Residue edits in a minibinder against Arabidopsis ABCG3

The target is ABC transporter G family member 3 (ABCG3) from Arabidopsis thaliana.

Target sequence: IAWKDLTVTMKGKRKYSDKVVKSSNGYAFPGTMTVIMGPAKSGKSTLLRALAGRLPPSAKMYGEVFVNGSKSHMPYGSYGFVERETQLIGSLTVREFLYYSALLQLPGFLFQKRSVVEDAIQAMSLSDYANKLIGGHCYMKGLRSGERRRVSIARELVMRPHILFIDEPLYHLDSVSALLMMVTLKKLASMGCTLVFTIYQSSTEVFGLFDRICLLSNGNTLFFGETLACLQHFSNAGFPCPI

Starting minibinder sequence: SPEDLQRLAEKIIELTREVFRALLLAKQGDPETALRKIEDLERKLQELEDEIGKYSPEEAKRLQDEVEKLRRMLEYIRKLIEFLLRE

Predicted starting complex, target first:
Amino acid sequence: IAWKDLTVTMKGKRKYSDKVVKSSNGYAFPGTMTVIMGPAKSGKSTLLRALAGRLPPSAKMYGEVFVNGSKSHMPYGSYGFVERETQLIGSLTVREFLYYSALLQLPGFLFQKRSVVEDAIQAMSLSDYANKLIGGHCYMKGLRSGERRRVSIARELVMRPHILFIDEPLYHLDSVSALLMMVTLKKLASMGCTLVFTIYQSSTEVFGLFDRICLLSNGNTLFFGETLACLQHFSNAGFPCPI
Amino acid sequence: SPEDLQRLAEKIIELTREVFRALLLAKQGDPETALRKIEDLERKLQELEDEIGKYSPEEAKRLQDEVEKLRRMLEYIRKLIEFLLRE
């Protein structure tokens, strides 16, 4: 996937300064992890949604998005999008929820019922939780937020997407869980899935796992390139928090 | 009471598992039996929702949210089964 001169405006605030993403350029190669980083209000979530075709009605997109050299053309069912907060069914176990999601997906010409679900459980390190209730409140005790985050990603994996967009995969994870998440996602990418996700901040260990970085600030792309080039670029100028 | 709401939550869990089993039955090639099972489960869900409705919205909000999710699940599965019964 690639984007060129991508600008996103939001209706209804001020007529001229409502640009949330300003002439962004970038790309993600197949089987890699491309990370959109930036502070709050940097436009990272808006850029992610623009690439996935998930902008709200109040937003307008200008510029071009290319998938495999074709403009804005992702086949139905070829991509997944993981929201920052996703609705899970608390009265199902993890395995049941993933199986239910797989059975309801139209019409993956592939319906390898148990195999797809077990692969997703394994891929997201959910084996110890597979028969546990998802829950999420005091009357239905179940998973904590980190495990719920992995379930929300695993749900999208049952579609076997070629591209997976994730809004803040490390949200509310402690540093050990965050590192494990990123190792898990890097392995997933190496198996052929293209990952594009947003990150508010990362540790040094997590940062080293990214293939490419799109660094945003106030809608502007401050850097786009390989992780090593990013480290060299900012070590000469002092790399700011949260990196 | 908290004990009553916990018991209702357990009923939601049991009902959800029966809905899941009905889906499996339909996929195993018996969508006609699965549809009858779904119709019974829809009735049981309404009875459960009515029982939950005896509590204030503030007390029962979490359970009402779960019931709504289950209702959407039932609705989706009914449409799937009806599709399987068409030839």

All structures and outcomes here are computed predictions, and no binding was measured.

Step 1 applies R72D+M73W to binder helix 3, where R72 grazes target Q87 and M73 rests against target Y100. The bottom line is improved predicted binding, and this design becomes the template, the base for further edits. D72 makes no lasting contact, W73 lies against target I89 and L104, and binder F20 trades target E96 for I89 and L92. The larger indole plausibly fills this hydrophobic patch better, although the two edits cannot be separated.

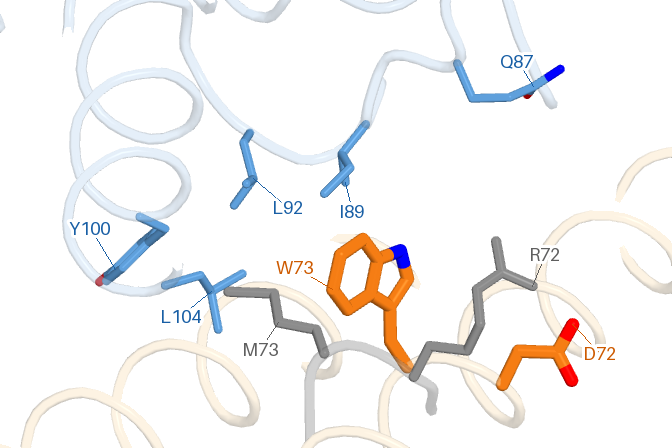
R72D+M73W with target Q87, I89, L92, Y100 and L104, showing old side chains in gray, new ones in orange and target residues in blue. In every panel, a dashed line is a polar contact in that particular model; only those that persist from model to model count as bonds in the text.

Step 2 introduces D72E+L80F in helix 3, where D72 is free of the target and L80 only skims target L104. As modelled, the binder underperforms the template, which is kept. Neither new residue holds a target contact, so the phenyl ring may add bulk without adding useful packing.

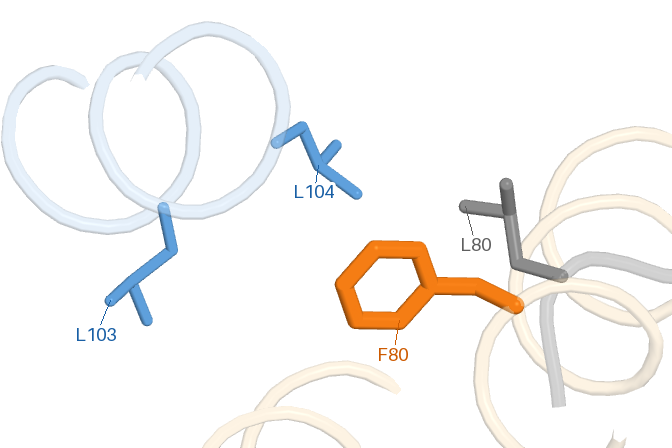
L80F with target L103 and L104.

Step 3 tests L24M+D72E, where L24 of helix 1 sits against target Y99 and L103. The computed result is weaker binding, and both edits are dropped. M24 keeps Y99 but exchanges L103 for Y100, and binder Q28 loses target L110. Branched leucine may fit here better than flexible methionine, though a share for the non-contacting E72 cannot be excluded.

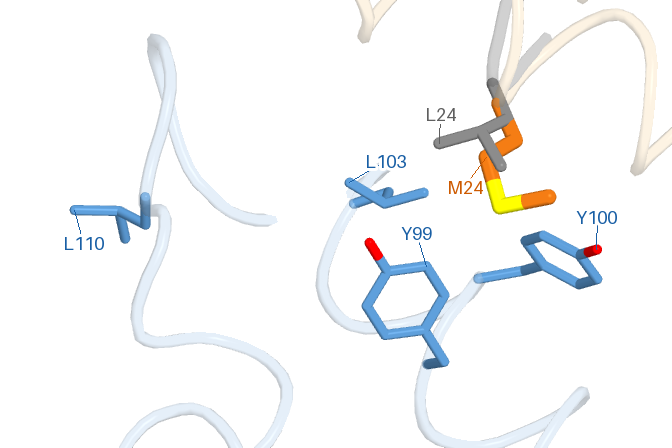
L24M with target Y99, Y100, L103 and L110.

Step 4 makes E59R+D72E, where E59 of helix 3 forms a backbone hydrogen bond with target Y139. The binder is expected to hold the target about as tightly as the template does, so the template stays. R59 retains the bond, as suits an interaction made through the backbone. The result also suggests that D72E costs little.

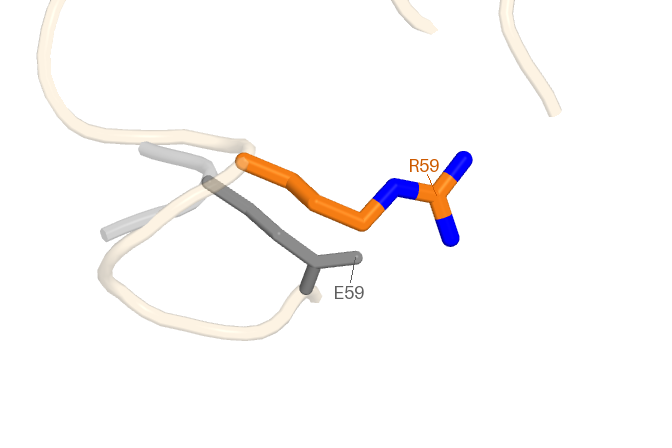
E59R, with no target residue near enough to be drawn.

Step 5 applies Q28M+D72E, where Q28 of helix 1 leans on target L110. Against the template, the pair is predicted to give a slightly poorer binder and is not kept. M28 has no stable partner on the target, and losing the L110 contact may account for the small decline.

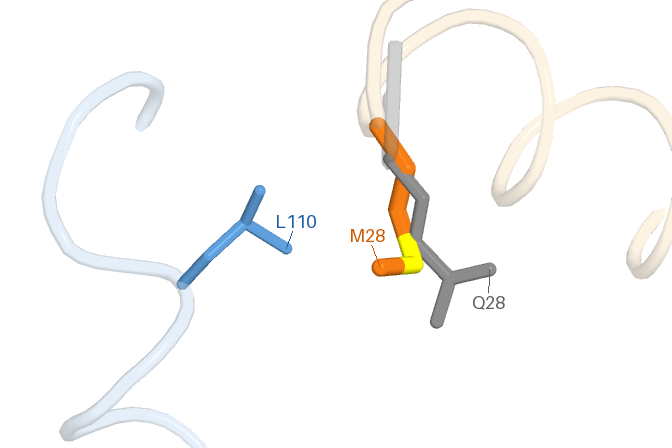
Q28M with target L110.

Step 6 makes the single edit R62E in helix 3, where the arginine lies against target C138. The predicted effect is improved binding, and R62E enters the template. E62 both touches and hydrogen-bonds to target H137. In helix 1, Q6 gains a hydrogen bond to the target Y139 backbone, while I12 and T16 meet target M140 and L92, respectively. A carboxylate can accept a hydrogen bond from histidine, which probably helps seat this target loop against both helices.

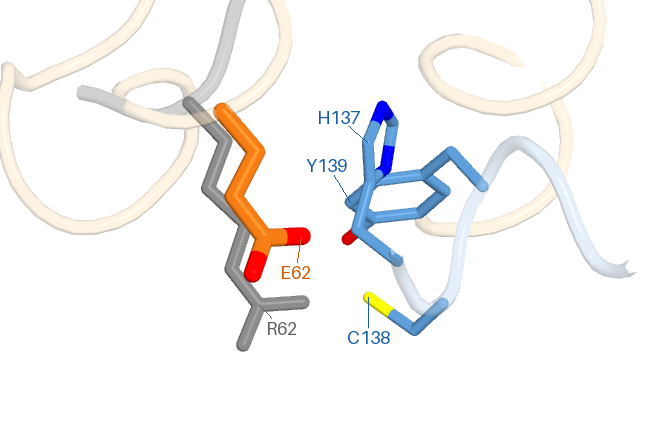
R62E with target H137, C138 and Y139.

Step 7 tests P2L+E62R+D72E, where P2 of helix 1 brushes target Y139 and E62 bonds to target H137. In the prediction, the binder falls short of the template, and the edits are discarded. L2 settles against Y139, while R62 contacts target H137 and C138 and bonds to the G136 backbone. The hydrogen bond from position 62 to H137 is gone, as are the Q6 and I12 gains of step 6. The reversal at 62 is therefore the likeliest cause, despite the new contacts.

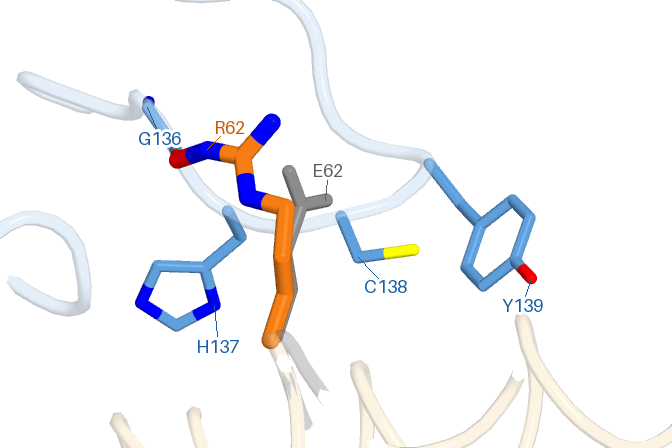
E62R with target G136, H137, C138 and Y139.

Step 8 introduces E62R+D72E+Y76L, again replacing the partner of target H137, along with a helix 3 tyrosine that lightly touches target L104. Computed binding is far weaker, and the template stands. R62 only skims target residues G136 to Y139, L76 has no lasting contact, and the same Q6 and I12 interactions disappear. The drop exceeds that of step 7, which points to an added cost from Y76L.

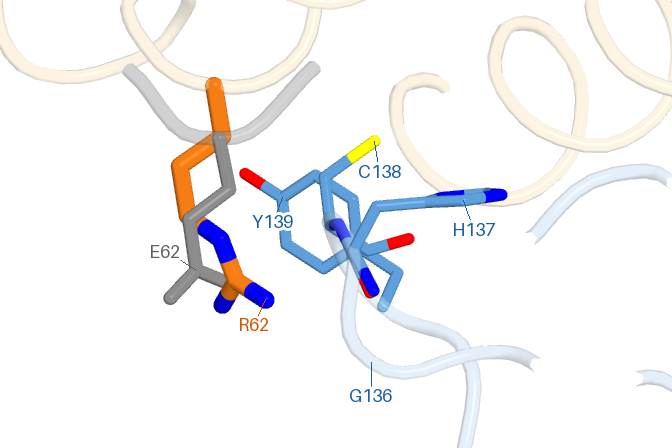
E62R, one of this step's edits, with target G136, H137, C138 and Y139.

Step 9 applies E62R+E66M+D72E. Both E62 and E66 of helix 3 hydrogen-bond to target H137, and E66 also touches target M140. The modelled binder holds the target more loosely than the template does and is set aside. R62 lies against target Y139, and M66 touches H137 without bonding to it. Removing both carboxylates from the histidine is a likely cause, but the share of E66M is unknown.

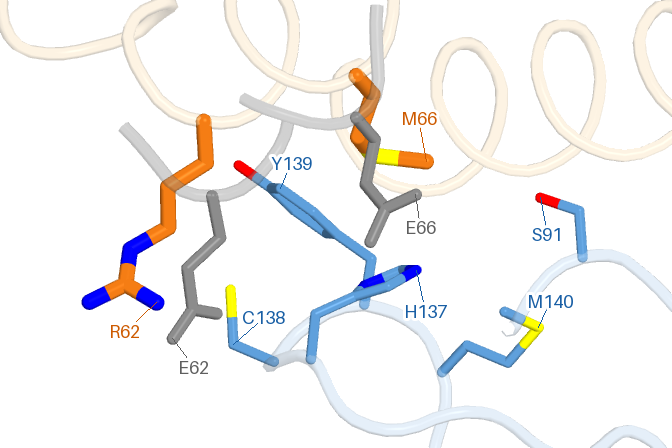
E62R+E66M with target S91, H137, C138, Y139 and M140.

Step 10 makes E10R+E14R+F83E, at positions in helices 1 and 3 that hold no persistent target contact. The combination is predicted to give a better binder and becomes the template. The new residues also stay off the target, and the only gain is binder A9 meeting target M140, so contacts explain little. Altered overall charge or helix stability may contribute, and no single edit can be credited.

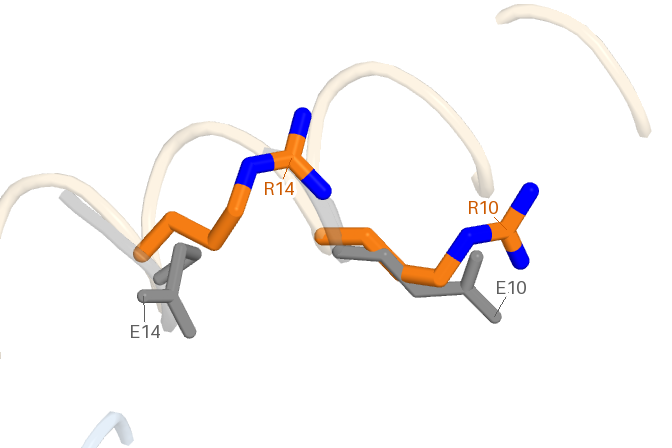
E10R+E14R, with no target residue close enough to appear.

Step 11 tests V19L+E59R, where V19 of helix 1 has no regular target partner and E59 now only grazes target Y139. On balance, predicted binding is unaffected, and the template is retained. L19 and R59 repeat the contact pattern of the old residues, which probably explains the tolerance.

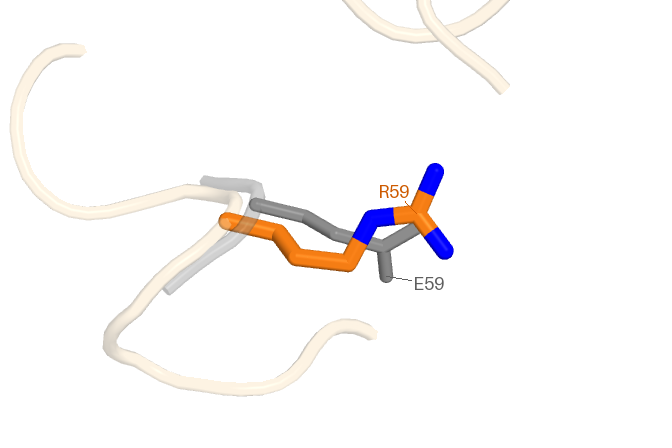
E59R, one of this step's edits, with no target residue in drawing range.

Step 12 applies E59R alone, at the same marginal contact with target Y139. The modelled binder performs like the template, and the edit is not adopted. R59 still just brushes Y139, and binder K27 picks up target L110 without evident benefit. Charge at position 59 seems to matter little.

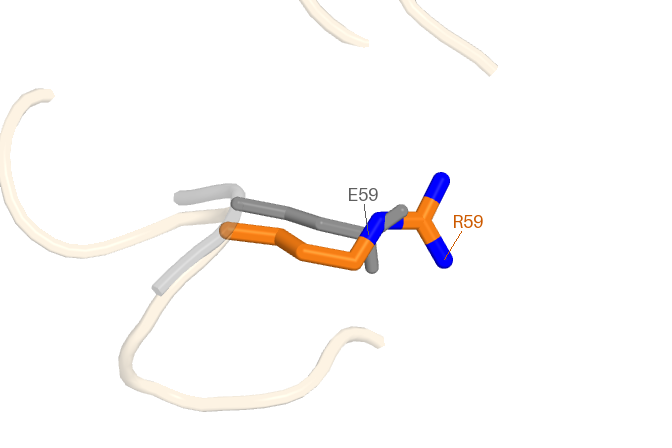
E59R alone, with no target residue near enough to show.

Step 13 makes Y76L alone, replacing the tyrosine that skims target L104. The computation gives far weaker binding, and the template is unchanged. L76 has no lasting contact, and binder L23 and K27 no longer nestle against target L103, although K27, E66 and K69 gain hydrogen bonds to the target backbone. The tyrosine's slight direct contact does not explain so large a loss. Its ring may instead brace the neighboring binder residues that cover L103 and L104.

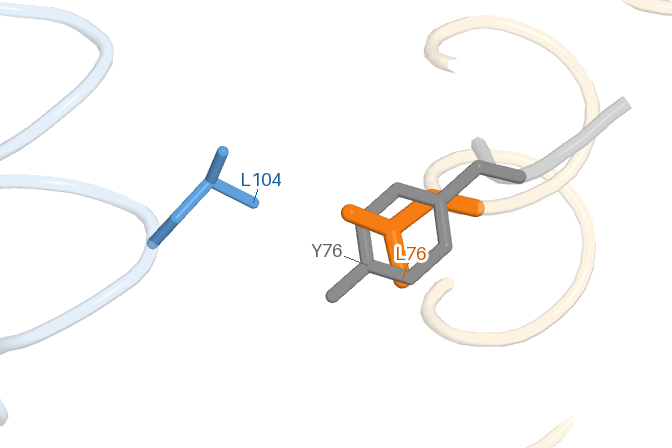
Y76L with target L104.

Step 14 introduces E58L at a helix 3 position with no sustained target contact. The binder is predicted to grip the target about as tightly as the template does, and the edit is left out. L58 likewise stays clear of the target, presumably giving the added hydrophobic surface nothing to act on.

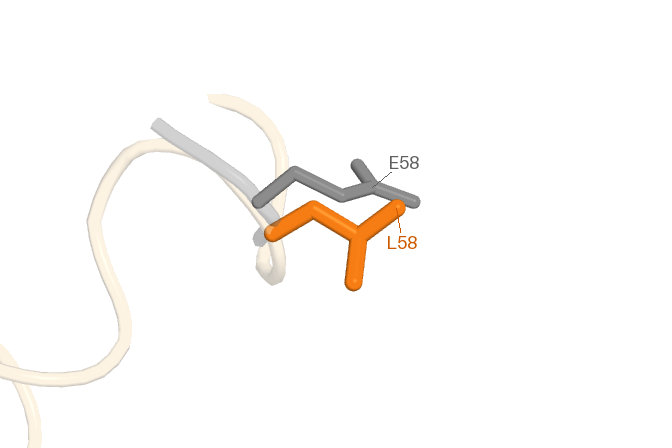
E58L, with no target residue close enough to be drawn.

The best design is the template from step 10, carrying E10R+E14R+R62E+R72D+M73W+F83E. It is predicted to bind far better than the starting design, with moderate confidence in the modelled interface.

Final sequence: SPEDLQRLARKIIRLTREVFRALLLAKQGDPETALRKIEDLERKLQELEDEIGKYSPEEAKELQDEVEKLRDWLEYIRKLIEELLRE

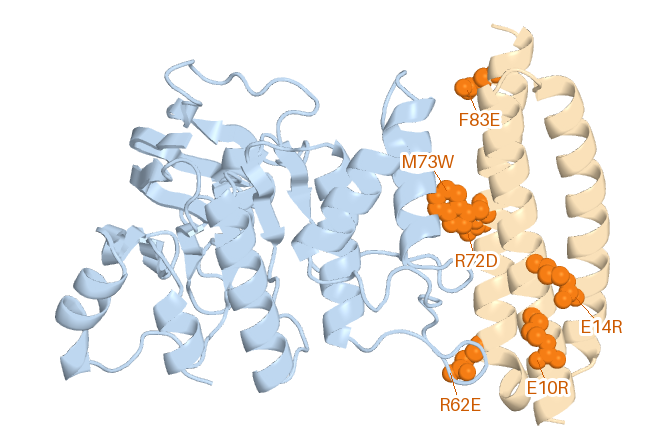
The whole final complex, with the target in pale blue, the binder in pale orange and side chains that differ from the start as orange spheres.

The predictions favor a binder that covers two areas of ABCG3. The hydrophobic surface formed by target I89, L92, Y99, Y100, L103 and L104 takes aromatic and aliphatic side chains, here binder F20, L23, L24 and W73, with a salt bridge from binder R17 to target E96 alongside. The target loop from H137 to M140 takes nonpolar residues at binder positions 5, 9, 12 and 13, a hydrogen-bonding Q6, and glutamates at 62 and 66 facing H137. Several of these preferences rest on modelled contacts alone, whereas single edits support glutamate over arginine at 62 and tyrosine over leucine at 76.

The predictions also favor keeping D72 with W73, and R10, R14 and E83 as a group, while the edits tried at binder positions 19, 58 and 59 make little difference. They argue most strongly against leucine at 76, and then against arginine at 62. Methionine at 24 or 66, phenylalanine at 80 and, slightly, methionine at 28 are also disfavored, though each is seen only alongside other edits.